# Mutations in an antibody Fv directed at a HicA-family toxin

The target was an addiction module toxin of the HicA family.

Target sequence: MPKSLAISGKKLIQILGRCGFMVKRSSSSHFLLEHVDGRITTIPLHANRDLPKGTLKAILRDIKITNDQLQKLL

Starting Fv, numbered sequentially along each chain: VH: EVQLVESGGALVQPGRSLRLSCAASGFTFRKDVMHWVRQAPGKGLEWVSGISESGRYTGYADSVKGRFTISRDNAKNSLYLQVNSLRAEDTALYYCVKQYHFYSGFSIKSAIFDYWGQGTLVTVSS VL: DIVMTQFPLSLPVTPGEPASISCRSSQSLQLSEDIYGLDWYLQKPGQSPQLLIYLNFVFFSGVPDRFSGSGSGTDFTLKISRVEAEDVGVYYCMQSVSGRTFGQGTRLEIK

All structures and effects described here were predicted by computation and judged at the binding interface, not measured.

1. Heavy-chain E53D with light-chain S32L left predicted binding about the same. Neither Glu nor Asp at heavy-chain position 53 made steady contact with the target. Light-chain Leu32 reached target Ser28, which the serine had not, and heavy-chain Ile108 met target Phe31. These additions brought no clear benefit, and the starting design remained the template.

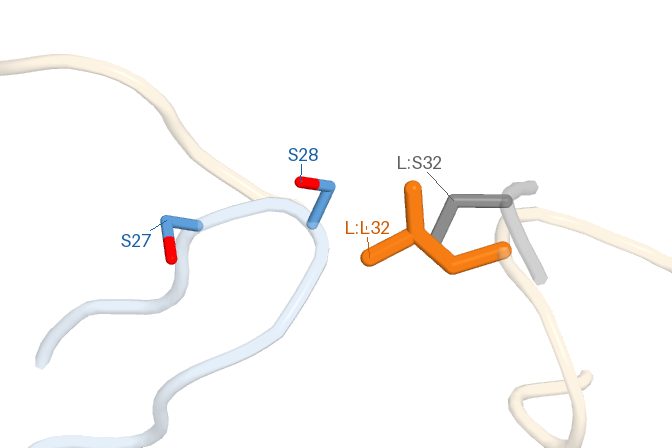
Light-chain S32L near target Ser27 and Ser28, with the old side chain in gray, the new one in orange and target residues in blue. Throughout, dashed lines are the polar contacts of just the one model drawn; the text counts only contacts that most of the models share.

2. The heavy-chain Y100F/S104Y variant was predicted to bind about as well as the template and was not kept. Lacking the hydroxyl, heavy-chain Phe100 lost the hydrogen bond to the backbone of target Val23, but its ring still lay against Met22 and Val23 and now met Lys24. The ring therefore seemed to matter more than the hydroxyl. Heavy-chain residue 104 only grazed target Arg25 in either form.

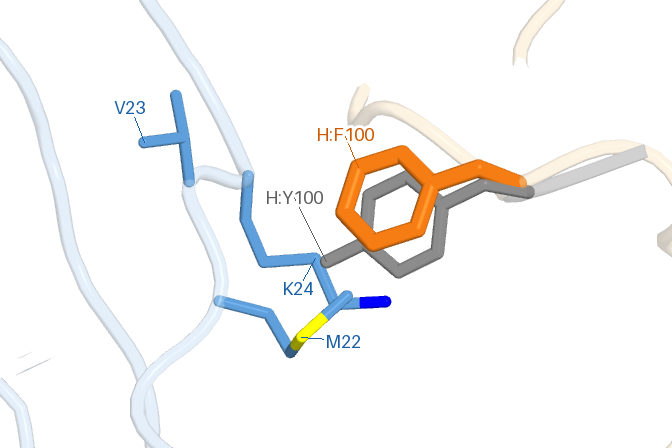
Heavy-chain Y100F beside target Met22, Val23 and Lys24.

3. Heavy-chain F106E with light-chain F57Y gave a poorer predicted binder. Heavy-chain Phe106 had covered target Lys24, Arg25 and Ser26, whereas glutamate only brushed Ser26. Light-chain Tyr57 retained target Lys10 and Gln14 but lost Ile13, Phe31 and its backbone hydrogen bond to Gln14, although light-chain Leu55 picked up Phe31. A hydroxyl may be unwelcome on this partly hydrophobic patch, but either mutation could have been responsible.

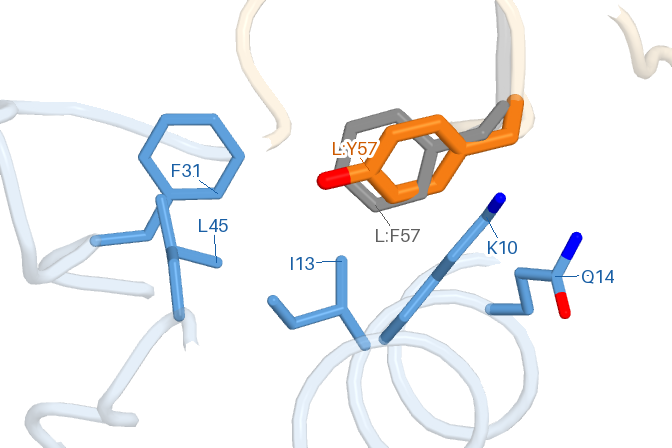
Light-chain F57Y with target Lys10, Ile13, Gln14, Phe31 and Leu45.

4. Light-chain I35W/S61I was predicted neither to stabilize nor to destabilize the complex appreciably. Light-chain Trp35 kept the isoleucine's contact with target Phe31 and extended to Ser26, Ser28 and Leu45. Light-chain Ile61 settled against target Gly20, which the serine had only skimmed. Covering more surface was apparently not enough, and the template was unchanged.

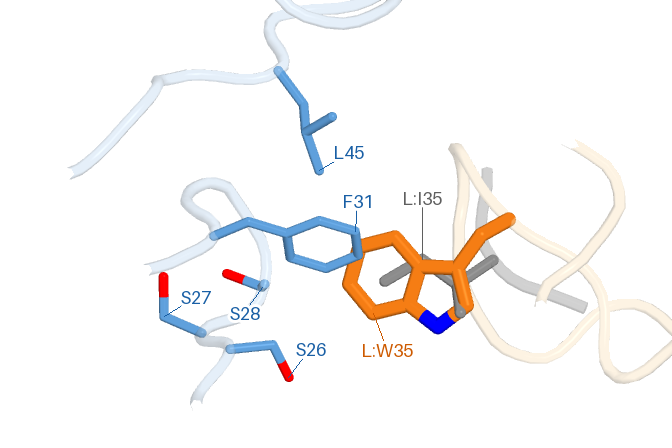
Light-chain I35W with target Ser26, Ser27, Ser28, Phe31 and Leu45.

5. The variant carrying heavy-chain Y103F and light-chain F59G was predicted to bind far worse. Heavy-chain Phe103 kept its backbone pairing with target Lys24 and touched Leu32 and Glu34, but could no longer hydrogen-bond to Glu34. Glycine at light-chain position 59 removed a ring that had rested on target Gln14 and Arg18. Uncovering those long helical side chains, and perhaps loosening the binder's loop, was a plausible cause, though the lost hydrogen bond may have contributed.

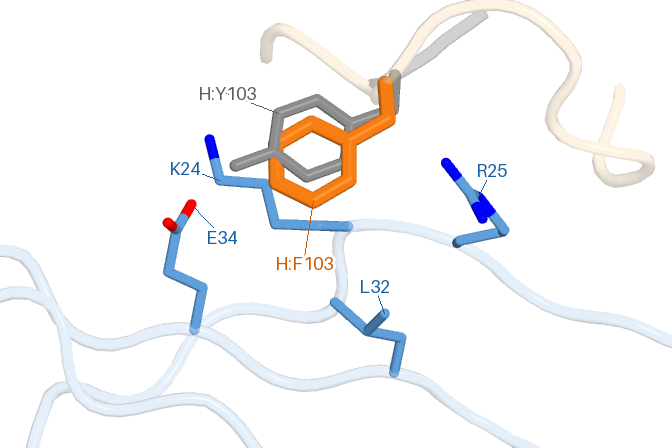
Heavy-chain Y103F near target Lys24, Arg25, Leu32 and Glu34.

6. Heavy-chain Y100K with light-chain Y54F was predicted to destabilize the complex. Each tyrosine had lain against target Met22 and Val23 and hydrogen-bonded to the Val23 backbone. Heavy-chain Lys100 preserved only the hydrogen bond, and light-chain Phe54 made no lasting contact. Light-chain Val58 and Phe60 also slipped off target Val23 and Met22, respectively. New contacts with target Ser26 to Ser28 apparently could not repay the exposure of this hydrophobic stretch of strand.

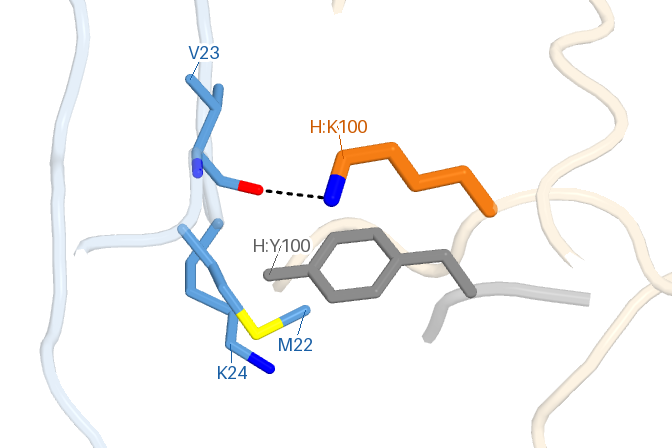
Heavy-chain Y100K beside target Met22, Val23 and Lys24.

7. Light-chain F57E/F60L made a much poorer predicted binder. Light-chain Glu57 formed a salt bridge with target Lys10 and a hydrogen bond with Gln14, but gave up the ring's contacts with Ile13 and Phe31. Light-chain Leu60 still touched target Met22, so suspicion fell mainly on F57E. A complementary charge seemed a poor substitute for hydrophobic packing here, perhaps because a carboxylate is costly to withdraw from water.

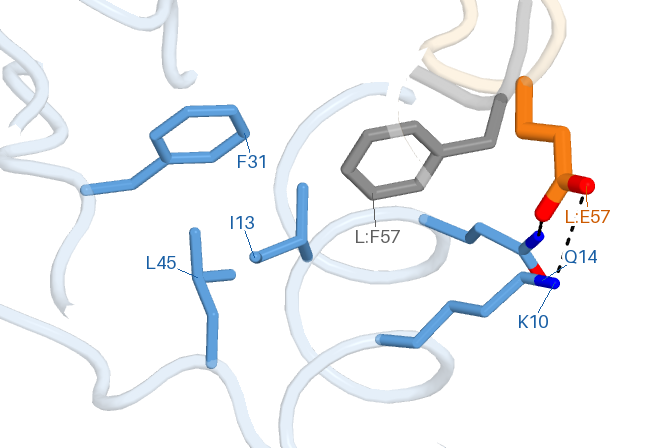
Light-chain F57E with target Lys10, Ile13, Gln14, Phe31 and Leu45.

8. With light-chain F57N/V58F, the Fv was predicted to bind worse. The small, polar light-chain Asn57 kept target Lys10 and the backbone hydrogen bond to Gln14, but no longer packed against Ile13, Gln14 or Phe31. Light-chain Phe58 added target Phe31 to the valine's contacts with Ile13 and Val23. A ring one position along did not appear to replace the one removed.

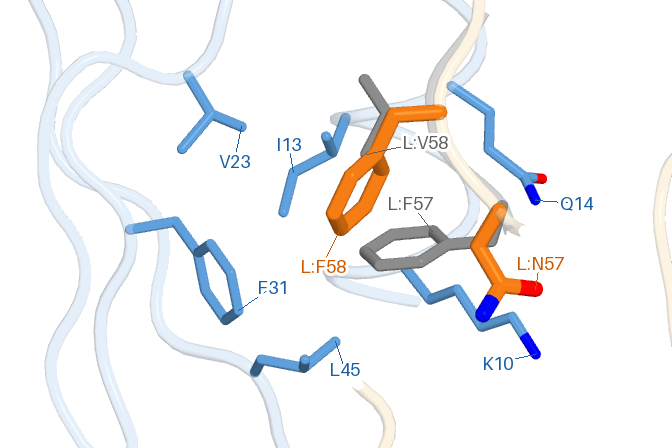
Light-chain F57N/V58F with target Lys10, Ile13, Gln14, Val23, Phe31 and Leu45.

9. Heavy-chain residues unchanged, the light-chain I35Y/F59L variant was a poorer predicted binder. Light-chain Tyr35 touched target Phe31 just as isoleucine had. Light-chain Leu59 held target Arg18 but lost Gln14, and the backbone hydrogen bond from light-chain Phe57 to Gln14 disappeared too. Although the heavy chain gained contacts elsewhere, a branched side chain seemed to fit the target helix less well than a flat ring.

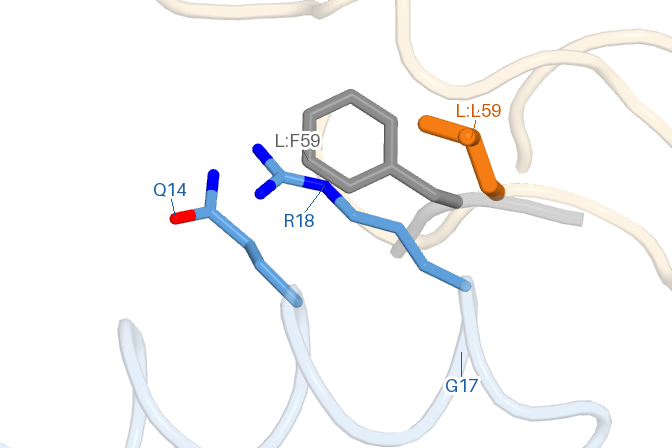
Light-chain F59L near target Gln14, Gly17 and Arg18.

10. Heavy-chain S104N with light-chain F59M was predicted to bind worse. Heavy-chain residue 104 remained at the fringe of target Arg25. Light-chain Met59 behaved like the leucine, keeping target Arg18 while both its own contact with Gln14 and the nearby backbone hydrogen bond vanished. The repetition suggested that hydrophobicity alone was insufficient at this position, although heavy-chain Phe106 also lost touch with target Arg25.

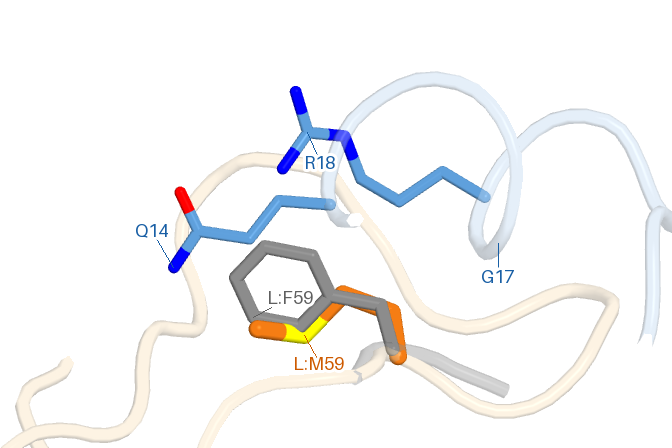
Light-chain F59M near target Gln14, Gly17 and Arg18.

11. The variant carrying heavy-chain F106D and light-chain F57W was predicted to bind far better and became the template. Light-chain Trp57 preserved the phenylalanine's contacts with target Lys10, Ile13, Gln14 and Phe31, including the backbone hydrogen bond, and also reached Leu45. Heavy-chain Asp106 gave up packing against target Lys24 and Ser26, stayed beside Arg25 and hydrogen-bonded to the Ser26 backbone. The indole plausibly filled the hydrophobic patch more fully while the carboxylate suited its basic surroundings, but their contributions were not separated.

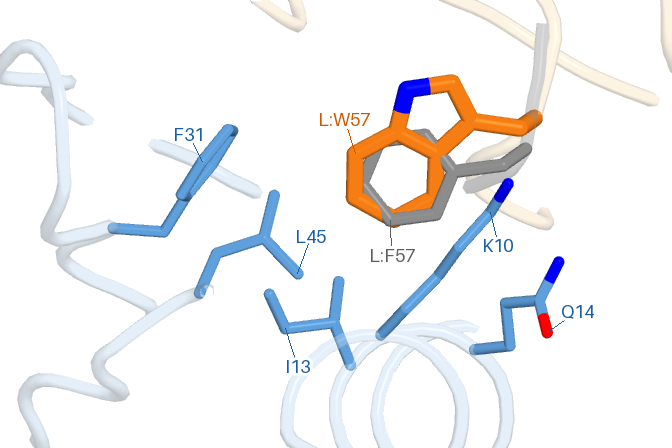
Light-chain F57W with target Lys10, Ile13, Gln14, Phe31 and Leu45.

12. Heavy-chain H101S with light-chain S32L was predicted to stabilize the complex, and both mutations entered the template. The contacts did not explain the gain. Heavy-chain Ser101 lost the backbone hydrogen bond that histidine had made to target Lys24, and light-chain Leu32 merely grazed Ser26. Heavy-chain Tyr100 also lost its hydrogen bond to target Val23, and light-chain Trp57 its contact with target Phe31. Variant 1 had included S32L without clear effect, but with a different partner and template, so neither mutation could take sole credit.

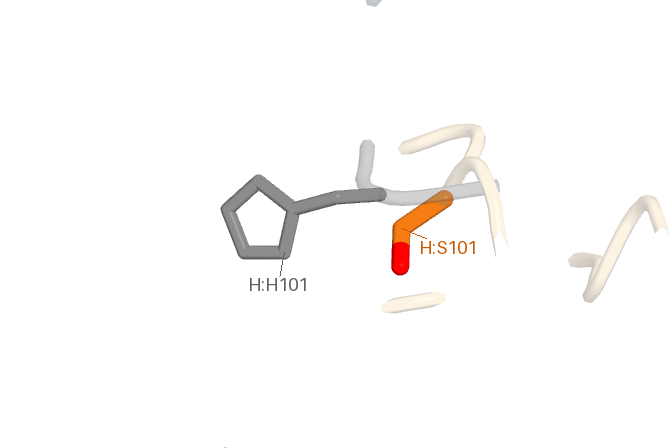
Heavy-chain H101S, with no target residue near enough to be drawn.

13. Combining heavy-chain Y100W with light-chain L55G produced a poorer predicted binder. In the new template, heavy-chain Tyr100 hydrogen-bonded to target Glu34. Tryptophan bonded to the Val23 backbone instead and kept the packing along Met22 to Lys24. Light-chain Gly55 lost the leucine's contact with target Val23, and heavy-chain Phe102 withdrew from target Lys24. Thinner coverage of the strand may have been the cost, though the bulkier ring could not be excluded.

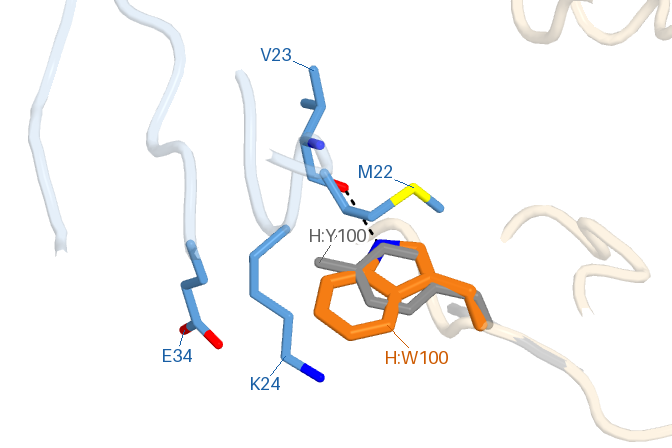
Heavy-chain Y100W beside target Met22, Val23, Lys24 and Glu34.

14. Heavy-chain G105S with light-chain F60D was predicted to destabilize the complex severely. Heavy-chain Ser105 kept the glycine's backbone pairing with target Ser26 but lost its hydrogen bond to Arg25. Light-chain Phe60 had rested on target Met22, which aspartate scarcely reached, and light-chain Asp65 parted from target Arg18. Placing a charge beside methionine was probably unfavorable, and a side chain in place of glycine may also have strained the heavy-chain loop.

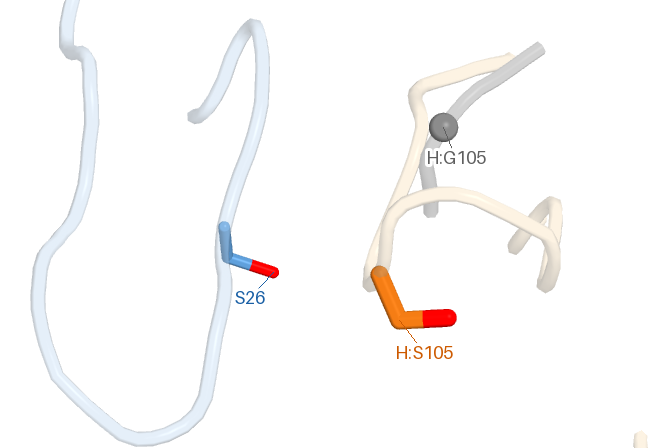
Heavy-chain G105S near target Ser26, with the old binder superimposed on the new pose.

15. Heavy-chain Y103R/D106G made little difference to predicted binding and was not adopted. Heavy-chain Arg103 lost the tyrosine's packing against target Lys24 and Arg25 but retained its backbone pairing with Lys24 and Ser26. Heavy-chain Gly106 abolished the template's salt bridge with target Arg25, while heavy-chain Ser104 gained a hydrogen bond to the target Ser26 backbone. This tolerance suggested that the segment relied largely on its main chain. It also hinted, without proof, that the light-chain mutations had dominated variants 5 and 11.

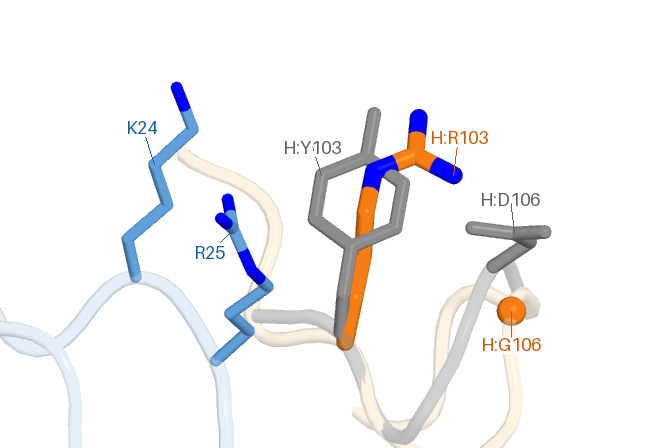
Heavy-chain Y103R/D106G beside target Lys24 and Arg25.

16. The variant with heavy-chain V33A and light-chain F59Y was predicted to bind much like the template, which was retained. Heavy-chain residue 33 had no steady target contact before or after. Light-chain Tyr59 lay across target Gln14 and Arg18 as phenylalanine had, unlike glycine, leucine or methionine. This supported the inference that the position needed an aromatic face and could accommodate a hydroxyl.

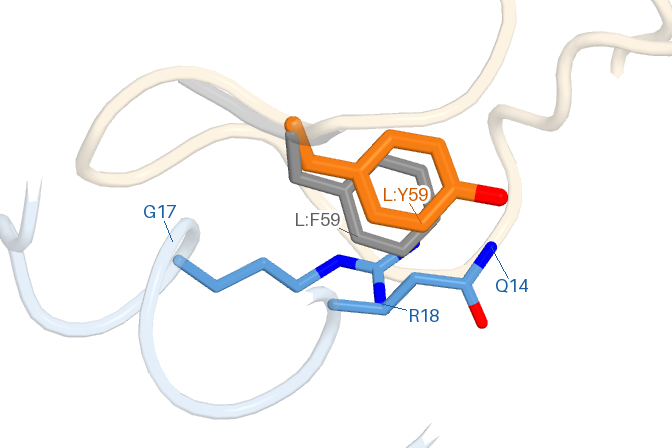
Light-chain F59Y near target Gln14, Gly17 and Arg18.

17. Heavy-chain F102I with light-chain W57L was predicted to bind worse. Heavy-chain Phe102 had spanned target Val23 to Ser26 and reached Phe31, whereas isoleucine touched only Val23 and Arg25. Light-chain Leu57 kept target Lys10 and Gln14 but fell short of Ile13 and Leu45. Light-chain Leu55 and Val58 also lost target Val23. Both aliphatic replacements seemed too small for the surfaces the rings had covered, though their shares of the loss were unknown.

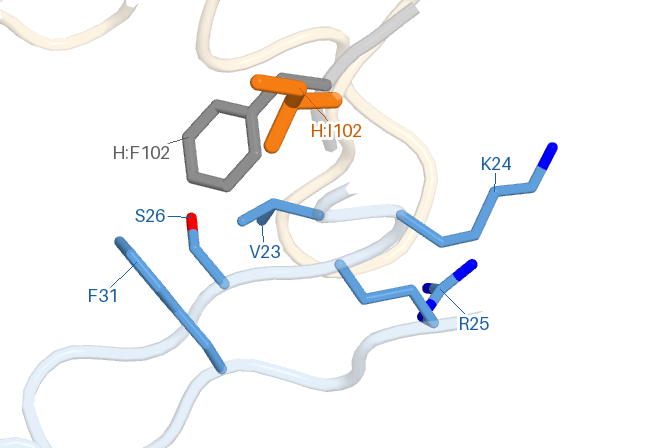
Heavy-chain F102I with target Val23, Lys24, Arg25, Ser26 and Phe31.

The best design was variant 12, carrying heavy-chain H101S/F106D and light-chain S32L/F57W. It was predicted to bind far better than the starting Fv, and its interface was modelled with confidence.

Final sequence: VH: EVQLVESGGALVQPGRSLRLSCAASGFTFRKDVMHWVRQAPGKGLEWVSGISESGRYTGYADSVKGRFTISRDNAKNSLYLQVNSLRAEDTALYYCVKQYSFYSGDSIKSAIFDYWGQGTLVTVSS VL: DIVMTQFPLSLPVTPGEPASISCRSSQSLQLLEDIYGLDWYLQKPGQSPQLLIYLNWVFFSGVPDRFSGSGSGTDFTLKISRVEAEDVGVYYCMQSVSGRTFGQGTRLEIK

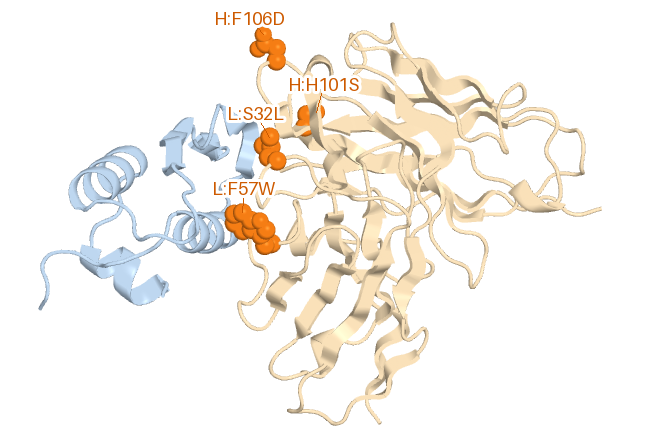
The whole final complex, with the target in pale blue, the binder in pale orange and side chains that differ from the start as orange spheres.

Because mutations came in pairs, the preferences at single positions remained inferences. Along the target helix, the predictions favored aromatic light-chain residues. Position 57 did best with tryptophan, which reached target Ile13 and Leu45, and every variant that lost Ile13 there, with Tyr, Glu, Asn or Leu, was a poorer predicted binder. Position 59 called for Phe or Tyr across target Gln14 and Arg18.

Along the target strand, the predictions favored keeping Met22 and Val23 covered by light-chain Tyr54, Leu55, Val58 and Phe60, together with heavy-chain Phe102 and Tyr or Phe at heavy-chain position 100. Heavy-chain residue 103 and Gly105 supplied backbone pairing, while the side chains at heavy-chain positions 103 and 106 appeared replaceable. The changes to avoid were shrinking the hydrophobic residues over target Ile13, Gln14, Met22 and Val23 or trading them for charged ones, even when a salt bridge resulted.